User: The target is L-dopachrome isomerase: MPVIHTHVSTPLSAEQRERIKTAYGQAITAVPGKSEGWLMCPFESDMPIYFAGDDSKPAAYVEVNVFGSDVPRSAWEQLTQSIMKALNEELGIPNDRTYIRYTATTDWGWNGSNF
The starting design is a nanobody: EVQLQASGGGFVQPGGSLRLSCAASGSILSFDAIGWFRQAPGKEREFVSAIVGGSNGLSYYADSVKGRFTISRDNSKNTVYLQMNSLRAEDTATYYCAPASGPRTLSGYDYWGQGTQVTVSS

The two are predicted to dock like this:
């Protein structure tokens, strides 16, 4: 069960959101045993984001949370490339103004139960 | 690349039982869900059962098998089981295990591995 929660300071059209969601669905397969079928993609747009005290340029903050443990570093590296590419191409967000935080945990609830 | 391999099929009379095994070549814990699917000759592949999450996992069944089949997982053996009881001729199919892409849907993977044949006949 993966989540890619995206926060951007730019507007986000429905068409841009659909293309980013599609790119995320392909990208999440870099994490062993993950697929788009369990992927949740929350989007928050038009957020004030200060980076180094500056909100005058586009910025993004992305949280990648997965159910599991022992995710290979190479999986996170591939996600960084894919996510930053999608946000840059669709929204013009520079890579040096994008943070991605990665978390894996076995403390997960779904459908009325905890894992 | 982690692969799933189904085994334990065979010939059985109606009303009989079989237990299928799904062994992973790597860590089975890397999958959110493992499902059983079947394909009879001339039919499309259909969902049978899935187990989702950790050791207490959530089990899902197609209506056609509910109450007769039980899915389970042994994380220490890296294996998912399908206990099939009260077998019927209509259960005759090649059975596959694969990552489940949702609680009753086909996997998003392109590869399903080799299946195991279950034949129920009088």
């Amino acid at each position: 069960m993966p989540v890619i929660h995206t926060h951007v300071s730019t507007p986000l059209s429905a068409e841009q959101r659909e293309r980013i969601k599609t790119a995320y669905g392909q990208a999440i397969t870099a994490v062993p045993g993950k697929s788009e079928g369990w992927l949740m993609c929350p989007f928050e747009s038009d957020m004030p984001i200060y980076f180094a005290g500056d909100d005058s340029k586009p910025a993004a903050y992305v949280e990648v949370n997965v159910f599991g443990s022992d995710v290979p570093r190479s999986a996170w590296e591939q996600l960084t490339q894919s996510i930053m590419k999608a946000l840059n191409e669709e929204l013009g967000i520079p890579n040096d103004r994008t943070y991605i935080r990665y978390t894996a945990t076995t403390d997960w609830g779904w459908n009325g139960s905890n894992f | 690349e982690v692969q799933l391999q189904a085994s334990g099929g065979g010939f059985v009379q109606p009303g009989g039982s079989l237990r299928l095994s799904c062994a992973a070549s790597g860590s089975i814990l890397s999958f959110d869900a493992i499902g059983w699917f079947r394909q009879a000759p001339g039919k499309e592949r259909e969902f049978v059962s899935a187990i989702v999450g950790g050791s207490n996992g959530l089990s899902y069944y197609a209506d056609s098998v509910k109450g007769r089949f039980t899915i389970s997982r042994d994380n220490s053996k890296n294996t998912v089981y399908l206990q099939m009881n009260s077998l019927r001729a209509e259960d005759t199919a090649t059975y596959y295990c694969a990552p489940a892409s949702g609680p009753r849907t086909l996997s998003g993977y392109d590869y399903w591995g080799q299946g195991t044949q279950v034949t129920v006949s009088s």
Where does it sit on the target?

Expert: It covers a site made mostly of loops, around the target's M1, P32 to W38, and W110 to S113. The binder's CDR1 meets M1, P32, G33 and K34, while CDR2 and CDR3 lie against the tryptophans W38 and W110. Residues are numbered sequentially along each chain, without an antibody scheme. All structures and outcomes here are predictions from a model, with no experiment behind them.

User: The first design changes L to A at position 29, in CDR1, where the leucine has no stable contact with the target. What happens?

Expert: It is far superior to the start by the score and becomes the current lead. A29 makes a backbone-to-backbone hydrogen bond with the target's S69 and rests against D70. The binder's S30 gains hydrogen bonds to P32 and K34, and its F31 now reaches P32. The smaller side chain probably lets CDR1 settle closer.

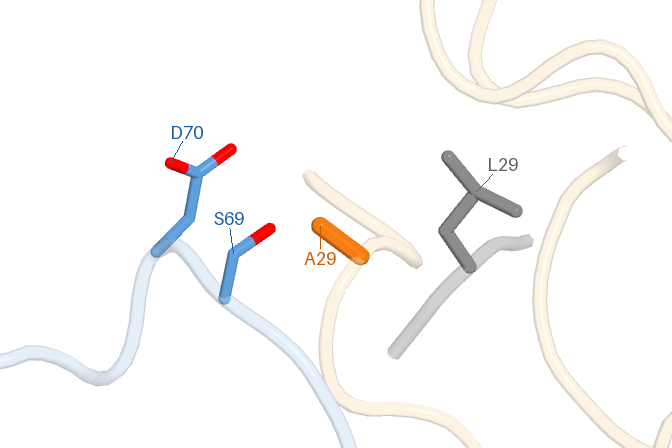
L to A at position 29 beside the target's S69 and D70, with the old side chain gray, the new one orange and target residues blue. Only one of the repeated predictions is pictured each time, with dashes for its possible hydrogen bonds; only those that persist from model to model count as bonds in the text.

User: Next come L to I at position 58, in CDR2, and A to F at position 100, in CDR3. L58 lies against the target's S113 and F115, and A100 hydrogen-bonds to W38 through its backbone.

Expert: The score is about level, so the current lead stays. I58 keeps both contacts and adds the target's W110. F100 makes only the same backbone bond, so its ring appears to offer the interface nothing new.

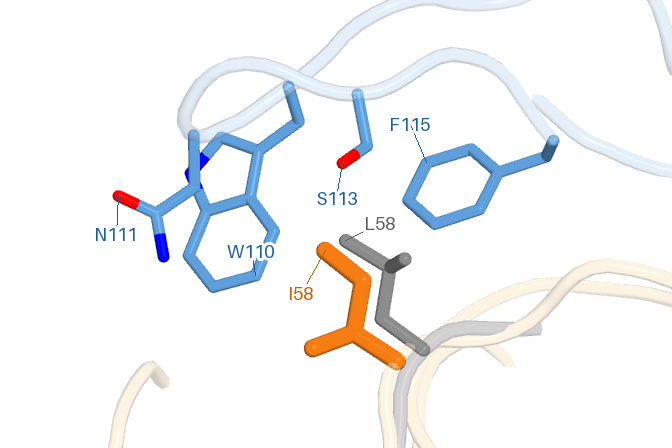
L to I at position 58, with the target's W110, N111, S113 and F115.

User: What about L to I at position 58 alone, at that same spot by the target's S113 and F115?

Expert: Again the design ties with the current lead, and the edit is not kept. I58 touches W110, S113 and F115. Either of these similarly sized hydrophobic side chains seems to suit this aromatic patch.

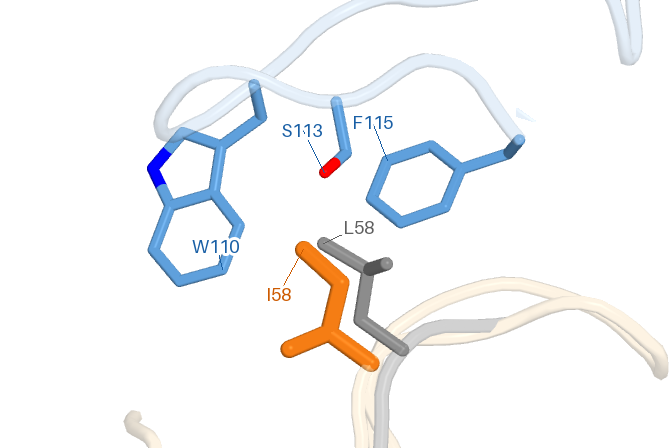
L to I at position 58, near the target's W110, S113 and F115.

User: Now take F to L at position 31 and G to T at position 57. F31, in CDR1, covers the target's P32 and G33, while G57, in CDR2, grazes F115.

Expert: By the score, this pair is far inferior. L31 touches only G33, and T57 has no lasting contact. The binder's N56 picks up F115, but A29 loses S69 and D70, and S30 loses its bond to P32. Aromatic rings stack well on proline, so losing one may loosen CDR1, though the threonine could also be responsible.

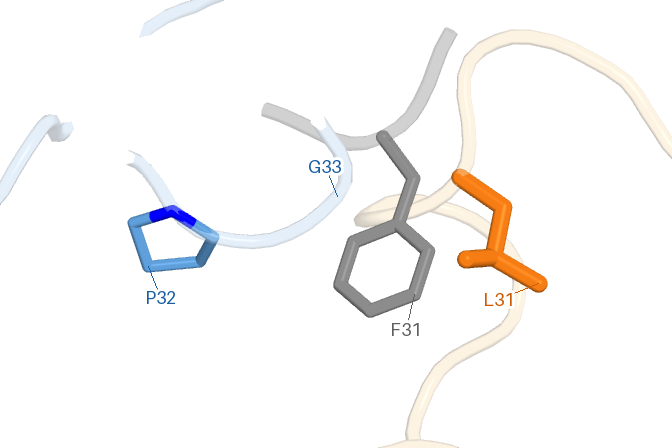
F to L at position 31, with the target's P32 and G33.

User: How do V to Y at position 52 and G to M at position 102 fare? V52, in CDR2, sits against the target's W38, W110 and F115, and G102, in CDR3, only brushes G37 and W38.

Expert: They give a design far inferior to the current lead. Y52 keeps the tryptophans but not F115, and M102 leans on W38. Meanwhile the binder's Y60 stops packing against W110, P103 leaves W38, and S101 loses its bond to S35. Added bulk at one or both positions may push these neighbours away.

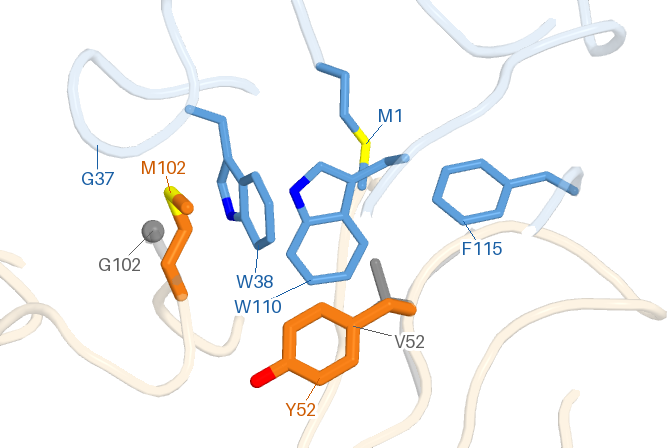
V to Y at position 52 and G to M at position 102, among the target's M1, G37, W38, W110 and F115.

User: Suppose we make D to R at position 32 and G to S at position 102. D32, in CDR1, forms a salt bridge with the target's K34, hydrogen-bonds to the M1 backbone, and presses against both and W38. G102 just skims G37 and W38.

Expert: The result is far inferior by the score, and the model cannot place the binder reliably. Arginine would put a positive charge beside K34, where a negative one had paired with it. That is a plausible cause, although this design does not separate it from the serine.

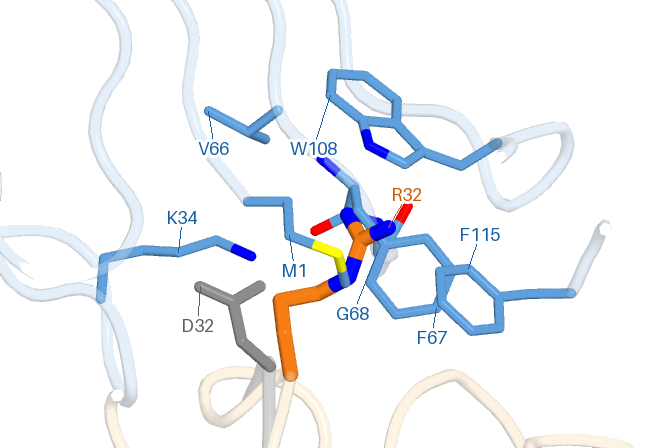
D to R at position 32, laid onto the earlier design's pose, with the target's M1, K34, V66, F67, G68, W108 and F115.

User: And V to T at position 52 with G to T at position 57? The valine contacts the target's W38, W110 and F115, and the glycine is at the edge of F115.

Expert: That design is also far inferior, with no trustworthy pose to read contacts from. Threonine has valine's shape but brings a hydroxyl into an aromatic patch, which may be costly. However, T57 now appears in two poor designs and is just as much a suspect.

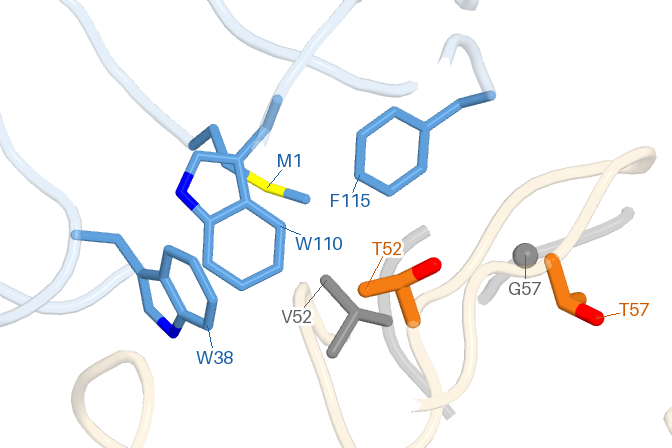
V to T at position 52 and G to T at position 57, with the target's M1, W38, W110 and F115.

User: What does G to F at position 53 do? This CDR2 glycine lightly touches the target's M1, F67 and F115.

Expert: On its own it makes the design far inferior by the score, and the binder's placement becomes uncertain. Despite the hydrophobic neighbours, there may be no room for a side chain, or the loop may need a backbone shape that glycine allows.

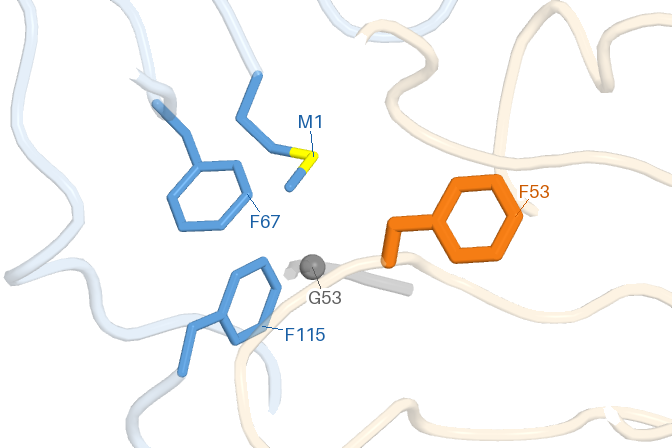
G to F at position 53, beside the target's M1, F67 and F115.

User: Back in CDR1, consider S to W at position 30. The serine hydrogen-bonds to the backbone of the target's P32, and its own backbone bonds to K34.

Expert: This one is inferior to the current lead. W30 keeps the K34 bond and lies against P32 and P72, but the hydrogen bond to P32 is gone. The binder's A29 also loses S69 and D70, and F31 loses P32. The large ring seems to gain its contacts by displacing the rest of the loop.

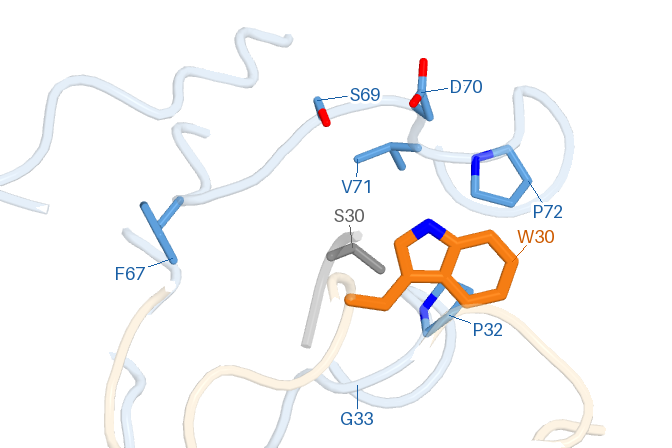
S to W at position 30, with the target's P32, G33, F67 and S69 to P72.

User: What about G to N at position 102 alone, where the glycine has only glancing contact with the target's G37 and W38?

Expert: The score hardly moves, and the current lead is unchanged. N102 merely grazes W38. Glycine is evidently not essential here, which points suspicion toward the partner edits in the earlier pairs, without clearing methionine or serine.

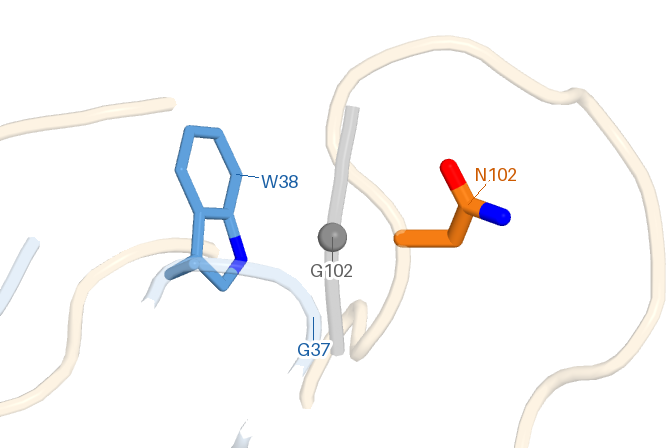
G to N at position 102, near the target's G37 and W38.

User: Then comes G to V at position 53, replacing the glycine that skirts the target's M1, F67 and F115.

Expert: By the score it is far inferior. V53 only brushes F67. The binder's S55 and N56 gain hydrogen bonds to the backbone of F115 and N114, but A29 loses S69 and D70, and S30 trades its P32 hydrogen bond for simple contact. As with phenylalanine, a side chain here seems to disturb the fit, and the effect reaches CDR1.

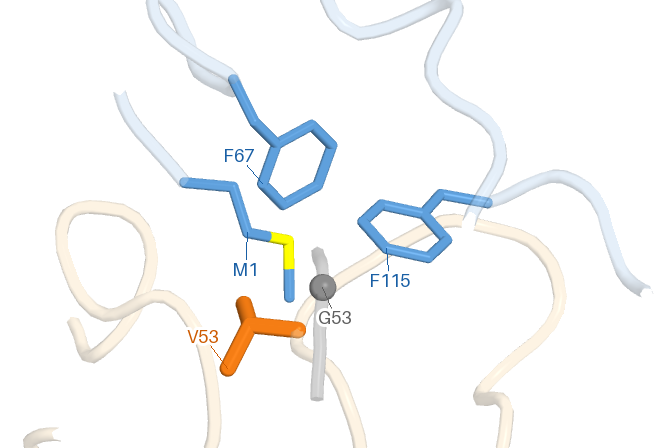
G to V at position 53, with the target's M1, F67 and F115.

User: How about A to R at position 29 plus F to R at position 31? A29 bonds to the target's S69 and touches D70, while F31 rests on P32 and G33.

Expert: The pair is far inferior to the current lead and yields no dependable pose. Arginine might be expected to pair with D70, but no benefit shows. Crowding at 29, loss of the ring at 31, or extra positive charge near the target's K34 could each contribute.

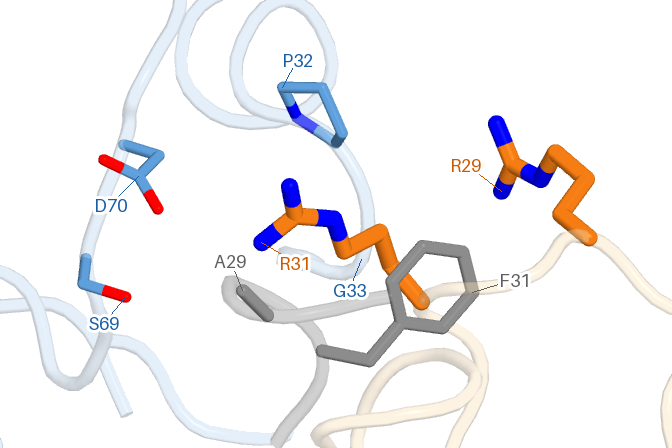
A to R at position 29 and F to R at position 31, with the target's P32, G33, S69 and D70.

User: Next are A to L at position 29 and D to G at position 32. The alanine meets the target's S69 and D70, and the aspartate engages M1, K34 and W38.

Expert: This design is far inferior by the score, and its pose is unresolved. Leucine reverses the first edit, and glycine cannot form the K34 salt bridge. Both probably hurt, in unknown proportion.

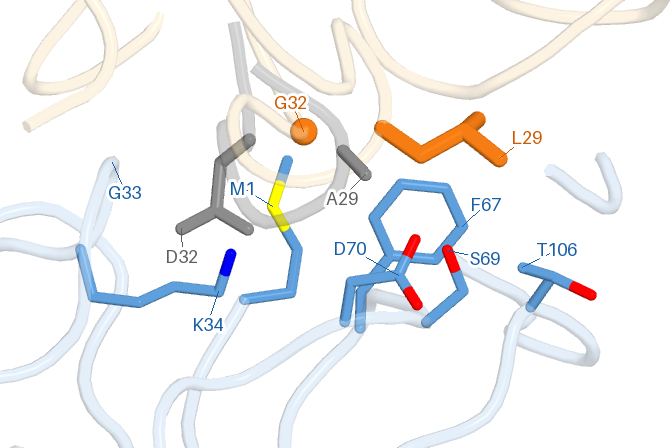
A to L at position 29 and D to G at position 32, with the target's M1, G33, K34, F67, S69, D70 and T106.

User: In CDR3, take A to V at position 100 and S to T at position 101. The A100 backbone bonds to the target's W38, and the S101 backbone bonds to S35 and G37.

Expert: Together they are superior by the score, and both carry forward in the current lead. V100 keeps the W38 bond. T101 keeps the S35 bond and now packs against that residue, though the G37 bond drops out. These beta-branched side chains may steady the loop, but neither edit can be credited alone.

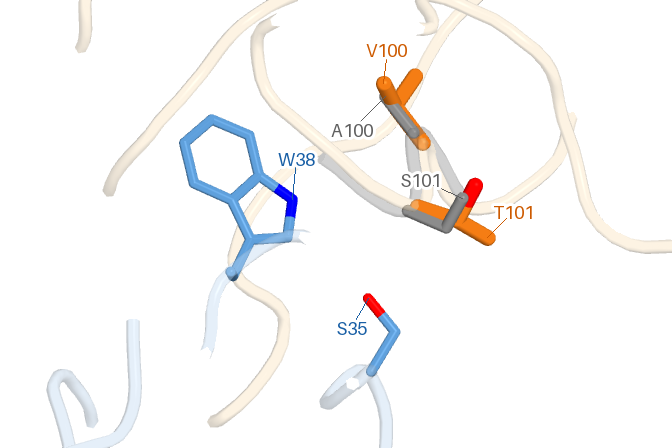
A to V at position 100 and S to T at position 101, beside the target's S35 and W38.

User: On that design, what does V to I at position 52 do? The valine now touches the target's W38 and W110.

Expert: It comes out about even with the current lead, which stays. I52 contacts the same two tryptophans. The patch appears to accept one more carbon on a branched hydrophobic side chain without rewarding it.

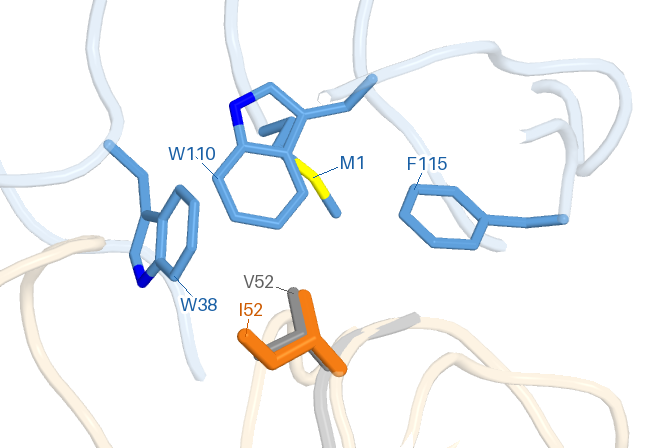
V to I at position 52, with the target's M1, W38, W110 and F115.

User: Now pair A to L at position 29 with L to V at position 106. A29 bonds to the target's S69 and packs against it and D70. The binder's L106, in CDR3, has no regular contact.

Expert: The outcome is far inferior by the score. Neither new residue holds a contact with the target. The binder's V52 gains M1, but S27 loses the current lead's hydrogen bond to D70, and S30 loses its bonds to P32 and K34. This largely mirrors the first design, so leucine at 29 is the likelier cause.

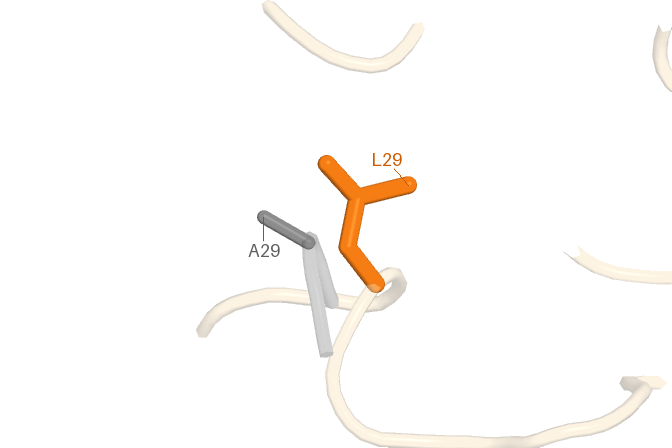
A to L at position 29, with the old binder laid onto the new pose and no target residue close enough to draw.

User: What of V to Y at position 52 with G to L at position 102? V52 lies on the target's W38 and W110, and G102 faintly touches S35, G37 and W38.

Expert: Against the current lead, it is far inferior. Y52 still meets both tryptophans, and L102 only skims G37 and W38. The binder's R104 gains W110, but Y60 stops packing there, A33 leaves W38, and S27 loses D70. Both tyrosine designs disturb Y60, suggesting the ring is too large, although both also add bulk at 102.

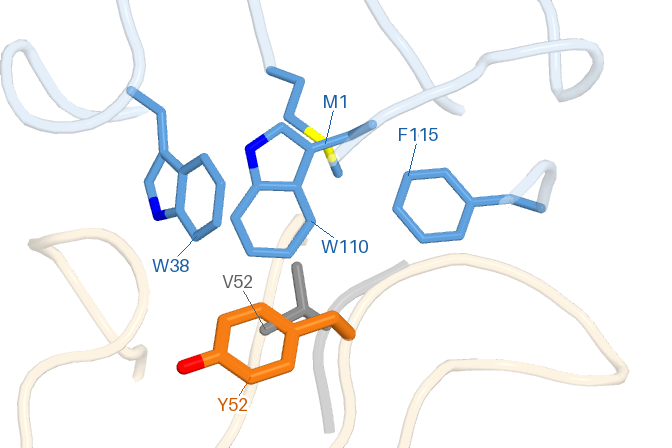
V to Y at position 52, near the target's M1, W38, W110 and F115.

User: Consider F to H at position 31 and G to L at position 54. F31 covers the target's P32 and G33, and G54, in CDR2, grazes F67.

Expert: These edits leave the design far inferior by the score. L54 reaches the target's F67 and T106, while H31 keeps only G33. The binder's S30 and V52 gain contact with P32 and F115 respectively, but S27 and A29 lose their hold on the S69 and D70 loop. Histidine, like leucine, may replace phenylalanine poorly against proline, or L54 may shift the binder.

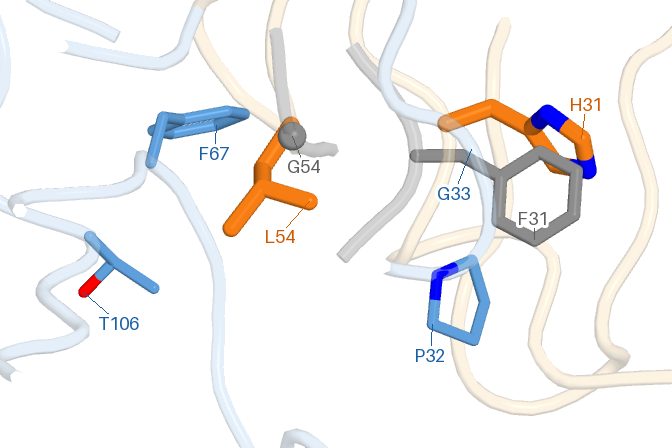
F to H at position 31 and G to L at position 54, with the target's P32, G33, F67 and T106.

User: And A to L at position 29 with D to L at position 32? A29 sits against the target's S69 and D70. D32 bonds to M1 and G33, touches W38 and pairs with K34.

Expert: The design is far inferior, and the model settles on no convincing pose. Leucine at 32 is close to aspartate in size but lacks the charge to pair with K34. Since leucine at 29 is already unfavorable, the cost of losing D32 is not isolated.

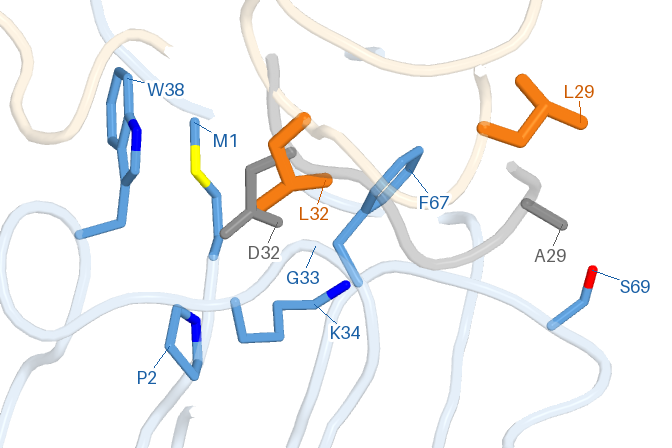
A to L at position 29 and D to L at position 32, with the target's M1, P2, G33, K34, W38, F67 and S69.

User: Which design is best overall?

Expert: It is the one combining L to A at position 29, A to V at position 100 and S to T at position 101. It is far superior to the start by the score, though its predicted interface is only moderately confident.
Its sequence is: EVQLQASGGGFVQPGGSLRLSCAASGSIASFDAIGWFRQAPGKEREFVSAIVGGSNGLSYYADSVKGRFTISRDNSKNTVYLQMNSLRAEDTATYYCAPVTGPRTLSGYDYWGQGTQVTVSS

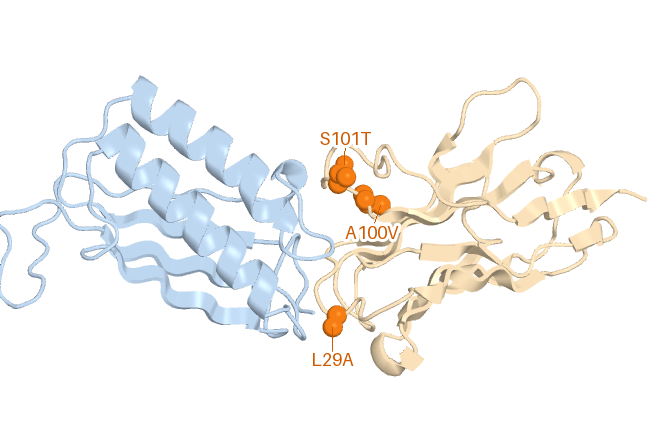
The whole final complex, with the target pale blue, the binder pale orange and the side chains that differ from the start as orange spheres.

User: So what does this target want from a binder?

Expert: The predictions favor a close-fitting CDR1. A small alanine at 29 lets the loop meet the target's S69 and D70, with the binder's S27 also bonding to D70. Serine at 30 supplies hydrogen bonds, phenylalanine at 31 covers the target's P32, and aspartate at 32 pairs with K34. The evidence for 31 and 32 comes only from paired edits.

Around the target's W38 and W110, they favor medium-sized hydrophobic side chains: valine or isoleucine at 52 and leucine or isoleucine at 58, supported by the binder's A33, Y60 and P103. In CDR3, valine at 100 and threonine at 101 are favored together, with their backbones bonding to the target's W38 and S35. Position 102 accepts glycine or asparagine.

The predictions argue against bulk at 29 or 30 and against replacing G53. Less certainly, they disfavor tyrosine or threonine at 52, losing the charge at 32, and replacing G54 or G57. New contacts elsewhere do not appear to make up for loosening CDR1.